How does a small helical protein grip a surface that is both greasy and charged? This site on 2-amino-4-hydroxy-6-hydroxymethyldihydropteridine diphosphokinase from Rheinheimera mixes leucine and aromatic rings with histidines and arginines, so a 77-residue minibinder must cover nonpolar patches without stranding polar groups. Every structure and binding change here is computed, not measured.

Target: MLYLLSLGCNIAPEHNTPLALEHLLLRYHSLFLYSGVYTEACLVESDRRFINALCWIFTDETPEQLKQQLCRIETWLGRDRADPDRSKKDRSCDLDILWAGHEFNPDWQAVLTEPYLAKVLAPDSVKAELWLGSLLLPQSPAAIYFQAEAGDKWVIDQKTHAFENWLETCLRRN

Starting binder: SDEEFEEALEEIQEAAREAEERFGEPGPSDEEIEELMEELREEGVDYRERVDYALEIIEDAESPAEAYLAIRLLPAR

Here is the predicted structure of the unmutated complex.
């Protein structure tokens, strides 16, 4: 199935956003990422920065199975769920399923009902500088794959048809 | 317990050595893995589940990148 995910991080967001992406890449092998952008703290009273991002993944997991994995990643990045101040400060990384389907829906942007999610695609948003290890992520939409031949290297495709090529690759793998 | 931790540490170290042999690419050393596992233990979470998840990924990995990233991501950091 094809899934649209939102990421939102406000505790060390430049550190935790790439960690969340690495966990997704570890499990799902590739993803298509829109830029991470700085957003205001619109859901909690905080002077901390938020980074929001959107990505597509492809997996045979059901929505329930995927939710379990996203919750697992959130727990791993936010060490203390019992912290009594959690509701005021804890957005170390929030991972949500925005859309799920068997086929790409070209009207997918209609699910971006929250203003902070729409900012991810806004051309005037401030792009975050994000690093996967030593690799600087592009600040434009890109497909990200594991490179099979050498170490922890990532392959980035940001060509005009990167999304269509990424999706075709996912469908060939079944 | 200390015994359960030592077993988990040895399992990851053996999986890493087997991955290195399988892929022909050097991975994290036994000492580096010990440091990662001590960080995980200090977080106070159930490290057994994270270790089992990593072992599953290493077993099924199709590249050294997948196997070694699973080990590097053991601690939350």

Mutations are always in the binder. Each trial is compared with the template, the best design so far.

## Trial 1: E62R, E66Q

Loop residue E62 has no steady target contact, while E66 hydrogen-bonds to target H29 and rests against F146. Any binding penalty from E62R with E66Q?

Prediction: None; it's a bonus, and this becomes the template. R62 hydrogen-bonds to target H29, despite the nearby positive R173. Q66 keeps the old contacts and adds a hydrogen bond to target L26's backbone. Either mutation could be responsible.

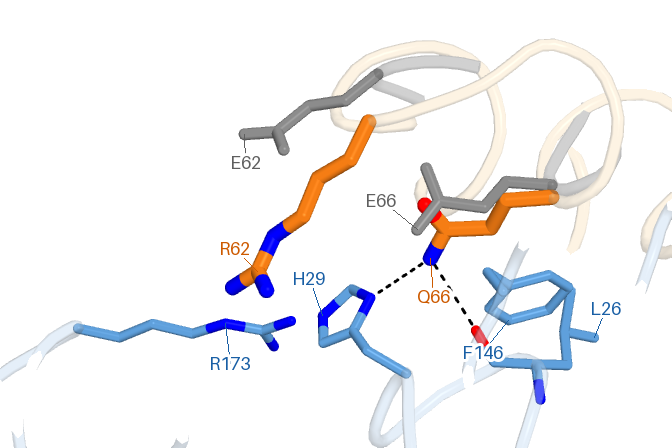
E62R and E66Q beside target L26, H29, F146 and R173, with old side chains gray, new ones orange and target residues blue. Each close-up shows one of several predicted models, with close polar atoms joined by dashes; some don't hold up in repeat predictions, and the text doesn't count them.

## Trial 2: Q66Y

Q66 hydrogen-bonds to target H29 and L26's backbone. Does Q66Y bind more tightly than the template?

Prediction: No; binding is much weaker. Tyrosine lies against target H29 and F146 but makes neither hydrogen bond, and packing probably cannot replace them.

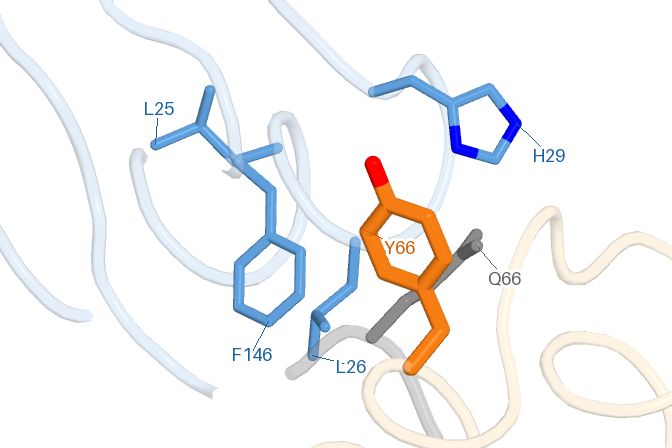
Q66Y with target L26, H29 and F146.

## Trial 3: E49R

E49, in the binder's third helix, forms a salt bridge with target R72. Tighter or looser binding after E49R?

Prediction: Much looser, with no reliable docking arrangement. The likely cause is an attractive charge pair turned repulsive.

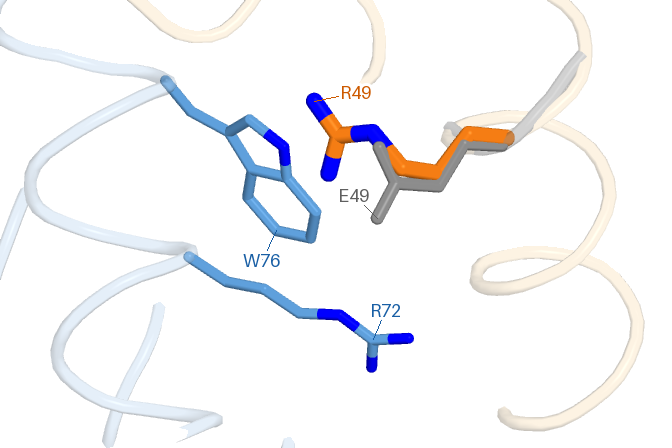
E49R overlaid on the earlier pose, near target R72 and W76.

## Trial 4: R50V, R62L, A70I

R50 touches target W76, R62 hydrogen-bonds to H29, and A70 meets L26. Is the R50V, R62L, A70I variant a stronger binder or a weaker one?

Prediction: A far weaker one, which the model cannot place with confidence. Leucine cannot supply R62's hydrogen bond, but any of the three could be at fault.

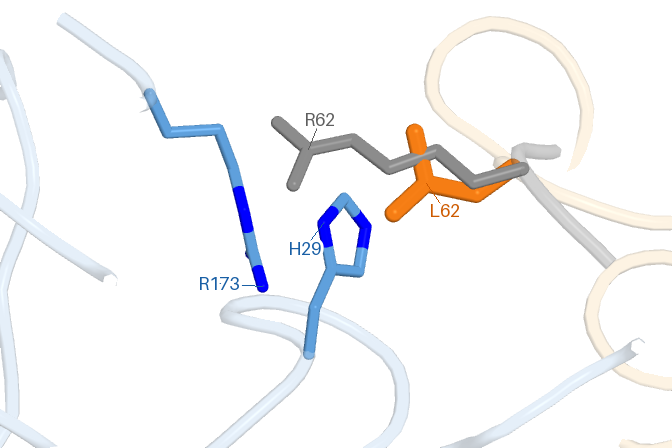
R62L near target H29 and R173.

## Trial 5: Q66P, L69Y, A70L

In the fourth helix, Q66 bonds to target H29 and L26, L69 nestles among L26, F146 and W154, and A70 touches L26. Would Q66P, L69Y and A70L be worth keeping?

Prediction: No, binding declines sharply, and no dependable pose emerges. Proline may disrupt the helix, and the larger side chains may crowd the interface.

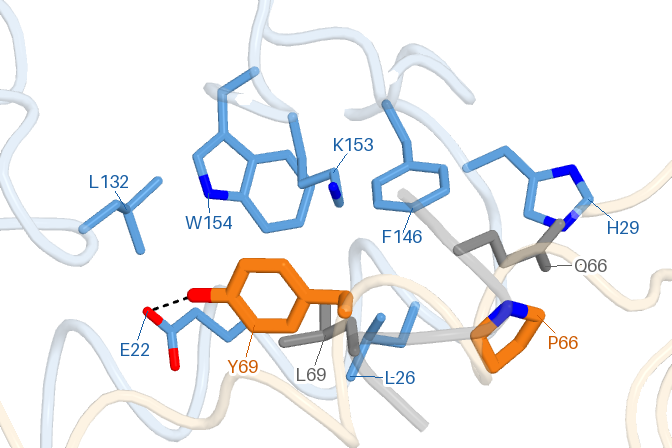
Q66P and L69Y among target L26, H29, F146 and W154.

## Trial 6: A54V, L55I, Q66E

A54 and L55, in the third helix, make no lasting target contact; Q66 bonds to target H29 and L26. Is there a penalty for A54V, L55I and Q66E?

Prediction: No, a bonus, and all three enter the template. The pose shifts: V54 reaches target W76, and binder Y53 gains contacts with H23 and I73. E66 retains the H29 bond, while I55 stays off the interface. Better seating of the third helix may explain the gain, though no mutation is isolated.

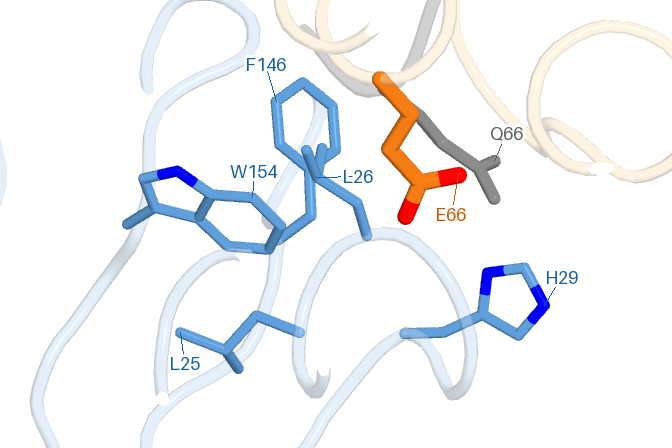
Q66E with target L26, H29 and F146.

## Trial 7: E49M, R62S

E49 pairs with target R72, and R62 bonds to H29. Do E49M and R62S give tighter binding than the template?

Prediction: No; it is far weaker. M49 settles against target T75 and W76 without the salt bridge, and S62 loses steady contact. Both lost polar links are plausible causes.

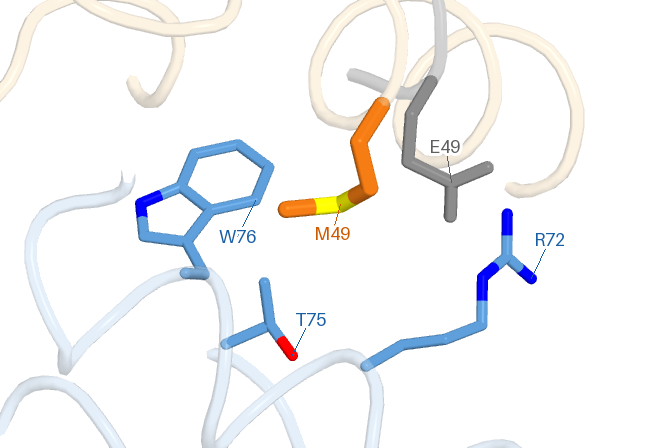
E49M beside target R72, T75 and W76.

## Trial 8: R62Q, E66W, A70D

R62 and E66 both hydrogen-bond to target H29, and A70 grazes L26. Tighter or looser after R62Q, E66W and A70D?

Prediction: Far looser, with the binder's placement uncertain. Tryptophan may be too bulky at 66, and aspartate could put a charge against the greasy target L26.

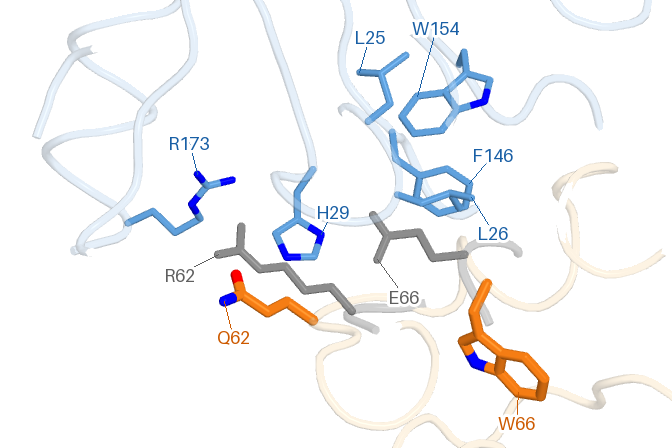
R62Q and E66W near target H29, F146 and R173.

## Trial 9: Y53E, S63L

Y53 hydrogen-bonds to target H23 and also contacts R72, I73 and W76; loop residue S63 just brushes F146. Do Y53E and S63L make a stronger binder or a weaker one?

Prediction: A much weaker one, without a convincing pose. Losing the well-surrounded ring is the likelier cause, though S63L may contribute.

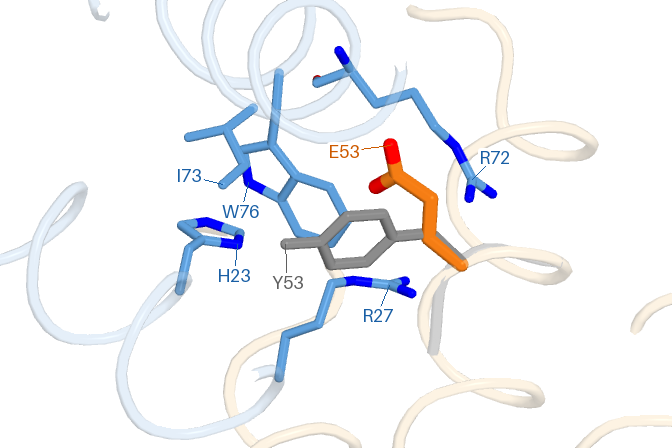
Y53E overlaid on the earlier pose, among target H23, R72, I73 and W76.

## Trial 10: R50Y, R62A, A65R

R50 engages target W76 and D80, R62 bonds to H29, and A65 fits against F146 and D152. Are R50Y, R62A and A65R worth adopting?

Prediction: No, binding falls steeply, and the model finds no trustworthy fit. Both original arginines and their contacts are removed, and the new one may not fit where alanine sits.

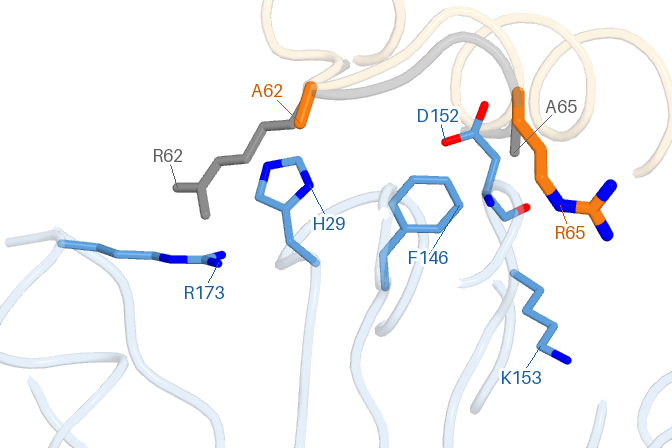
R62A and A65R near target H29, F146, D152 and R173.

## Trial 11: R62N

R62 lies against target H29 and hydrogen-bonds to it, close to R173. Any binding penalty from R62N alone?

Prediction: Yes, a large one. Asparagine hardly reaches target H29, suggesting that a polar group here needs a longer stalk.

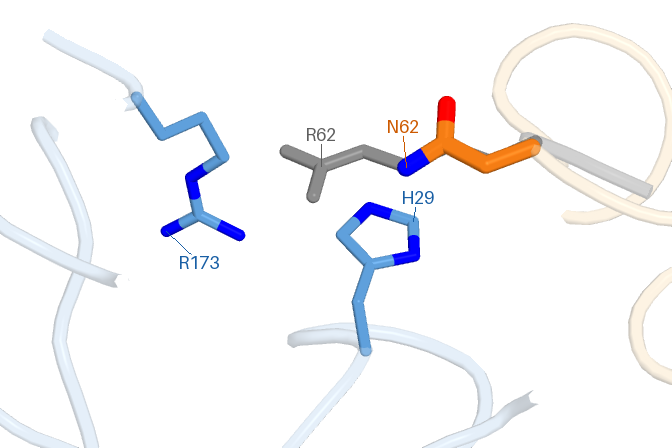
R62N with target H29 and R173.

## Trial 12: Y53F

Y53 sits among target H23, R72, I73 and W76, hydrogen-bonding to H23. Does Y53F bind more tightly than the template?

Prediction: Yes, and it becomes the template. F53 contacts target H23, R27, R72 and I73. Binder L40 and V45 now meet target W76, while V54 leaves it. Dropping the hydroxyl may let the surfaces settle together better, outweighing the lost hydrogen bond.

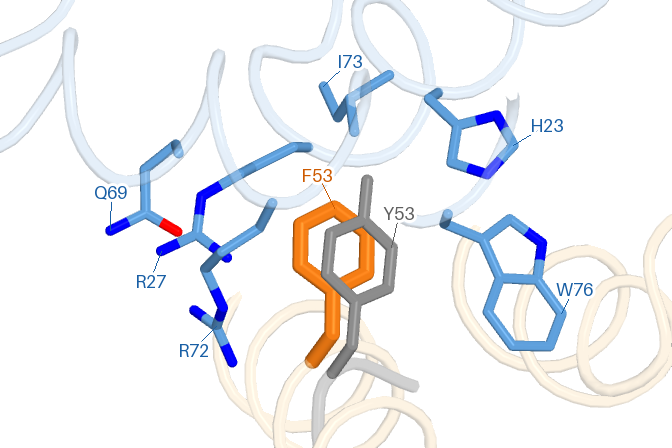
Y53F among target H23, R27, R72, I73 and W76.

## Trial 13: R62A, P64R, A65R

R62 bonds to target H29, P64 has no steady partner, and A65 touches F146 and D152. Tighter or looser with R62A, P64R and A65R?

Prediction: Much looser, in a different pose. A62 only skims target R27, R64 finds no partner, and R65 lands on H29 near the like-charged R173. Moving the arginine along the chain apparently cannot replace R62.

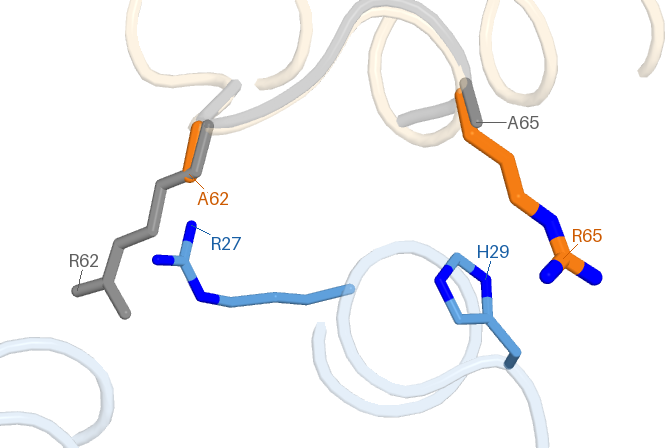
R62A and A65R near target R27 and H29, with the old binder overlaid on the new pose.

## Trial 14: E49M, L69Q

E49 pairs with target R72, and L69 covers L26 and F146. Stronger or weaker describes the E49M, L69Q variant better?

Prediction: Weaker, by a wide margin, with no well-defined pose. The salt bridge is removed and an amide faces a nonpolar patch; either could be costly.

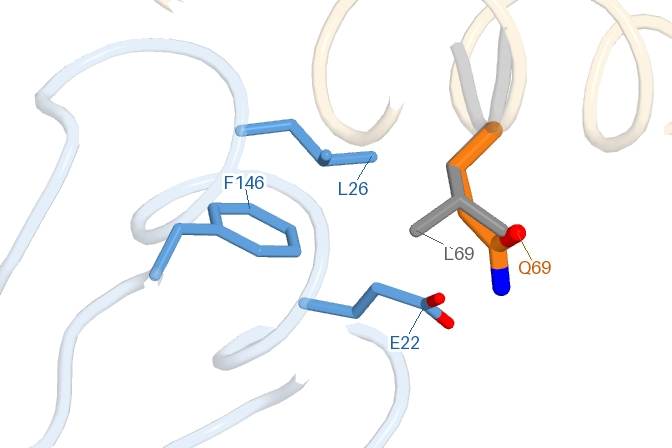
L69Q overlaid on the earlier pose, near target E22, L26 and F146.

## Trial 15: E43Q, R62Q

E43, in the second helix, forms a salt bridge with target R79 and touches R81; R62 contacts H29 and R173. Would E43Q and R62Q be worth keeping?

Prediction: Not especially; binding barely changes, so the template stays. Q43 only brushes target W76. Q62 rests on H29 and hydrogen-bonds to R173, suggesting that reach and polarity matter more here than positive charge.

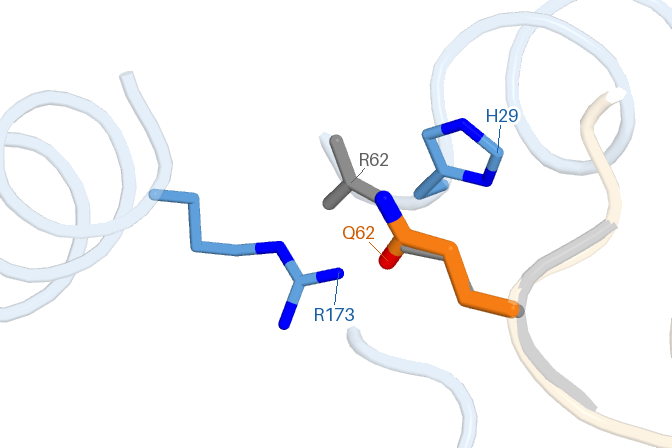
R62Q with target H29 and R173.

## Trial 16: E43Q

The template's E43 still contacts target R79 and R81. Any penalty from E43Q by itself?

Prediction: None, and no bonus either. The salt bridge disappears, perhaps cheaply because water competes for such pairs. This also implies that R62Q is roughly neutral in the previous trial.

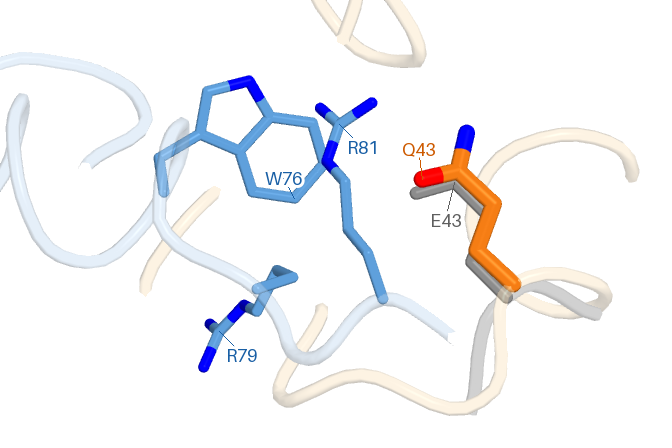
E43Q near target W76, R79 and R81.

## Trial 17: L69K, A76R

L69 lies on target L26 and F146, while loop residue A76 lightly touches target W76 and R79. Do L69K and A76R tighten binding?

Prediction: No, it is essentially unchanged, and neither is kept. K69 contacts target L26, F146 and W154, its hydrocarbon stem probably standing in for leucine. Binder R76 leans on target W76.

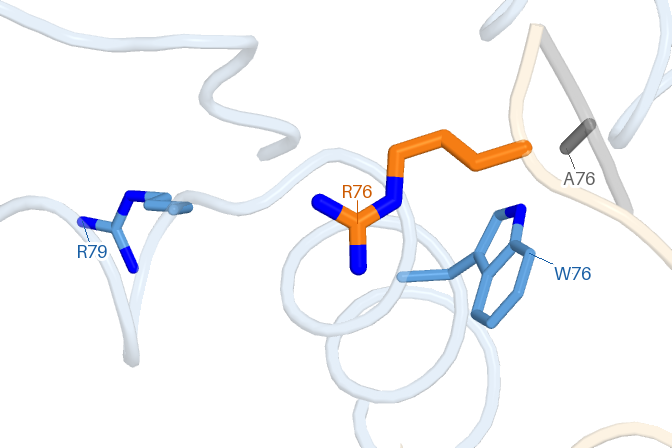
A76R beside target W76 and R79.

## Trial 18: G44F

G44 sits in a loop with no steady target contact. Tighter or looser after G44F?

Prediction: Far looser, and the pose changes. F44 finds no partner either, so its contacts don't explain the loss. The loop may need glycine's backbone freedom.

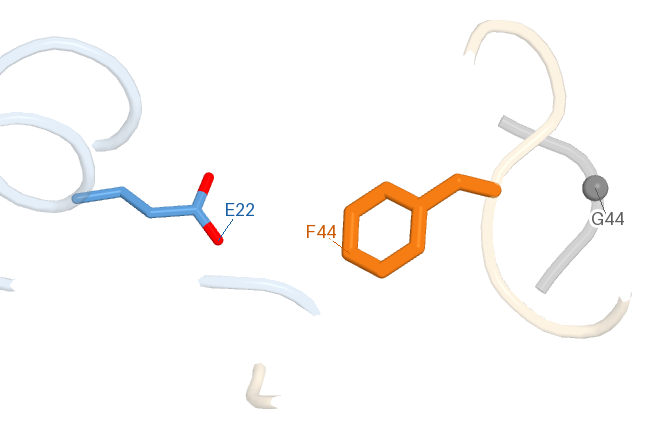
G44F with target E22, the old binder overlaid on the new pose.

## What this target wants

The best design comes from trial 12. It carries Y53F, A54V, L55I and E62R, and is predicted to bind far better than the start, with a confidently modelled interface.

Final binder: SDEEFEEALEEIQEAAREAEERFGEPGPSDEEIEELMEELREEGVDYRERVDFVIEIIEDARSPAEAYLAIRLLPAR

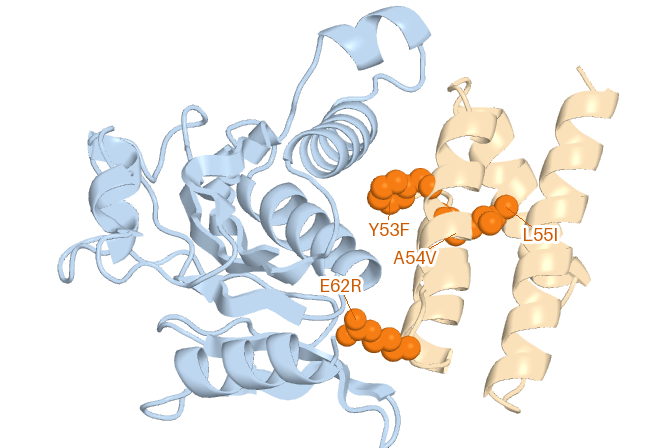
The final complex, with target pale blue, binder pale orange and side chains that differ from the start as orange spheres.

Along the binder's third helix, the predictions favor phenylalanine at 53, among target H23, R27, R72 and I73, and an acid at 49 facing R72. Binder L40, V45 and R50 surround target W76.

At target H29, they favor a long polar side chain at binder position 62, arginine or glutamine, and a hydrogen-bonding glutamate or glutamine at 66. Beside target F146 and L26, they favor alanine at 65 and an aliphatic stretch at 69, although the evidence there comes from combined mutations.

The models tolerate losing the charge at binder position 43. They argue against reversing the charge at 49, short side chains at 62, bulky rings at 66, and replacing G44 with phenylalanine.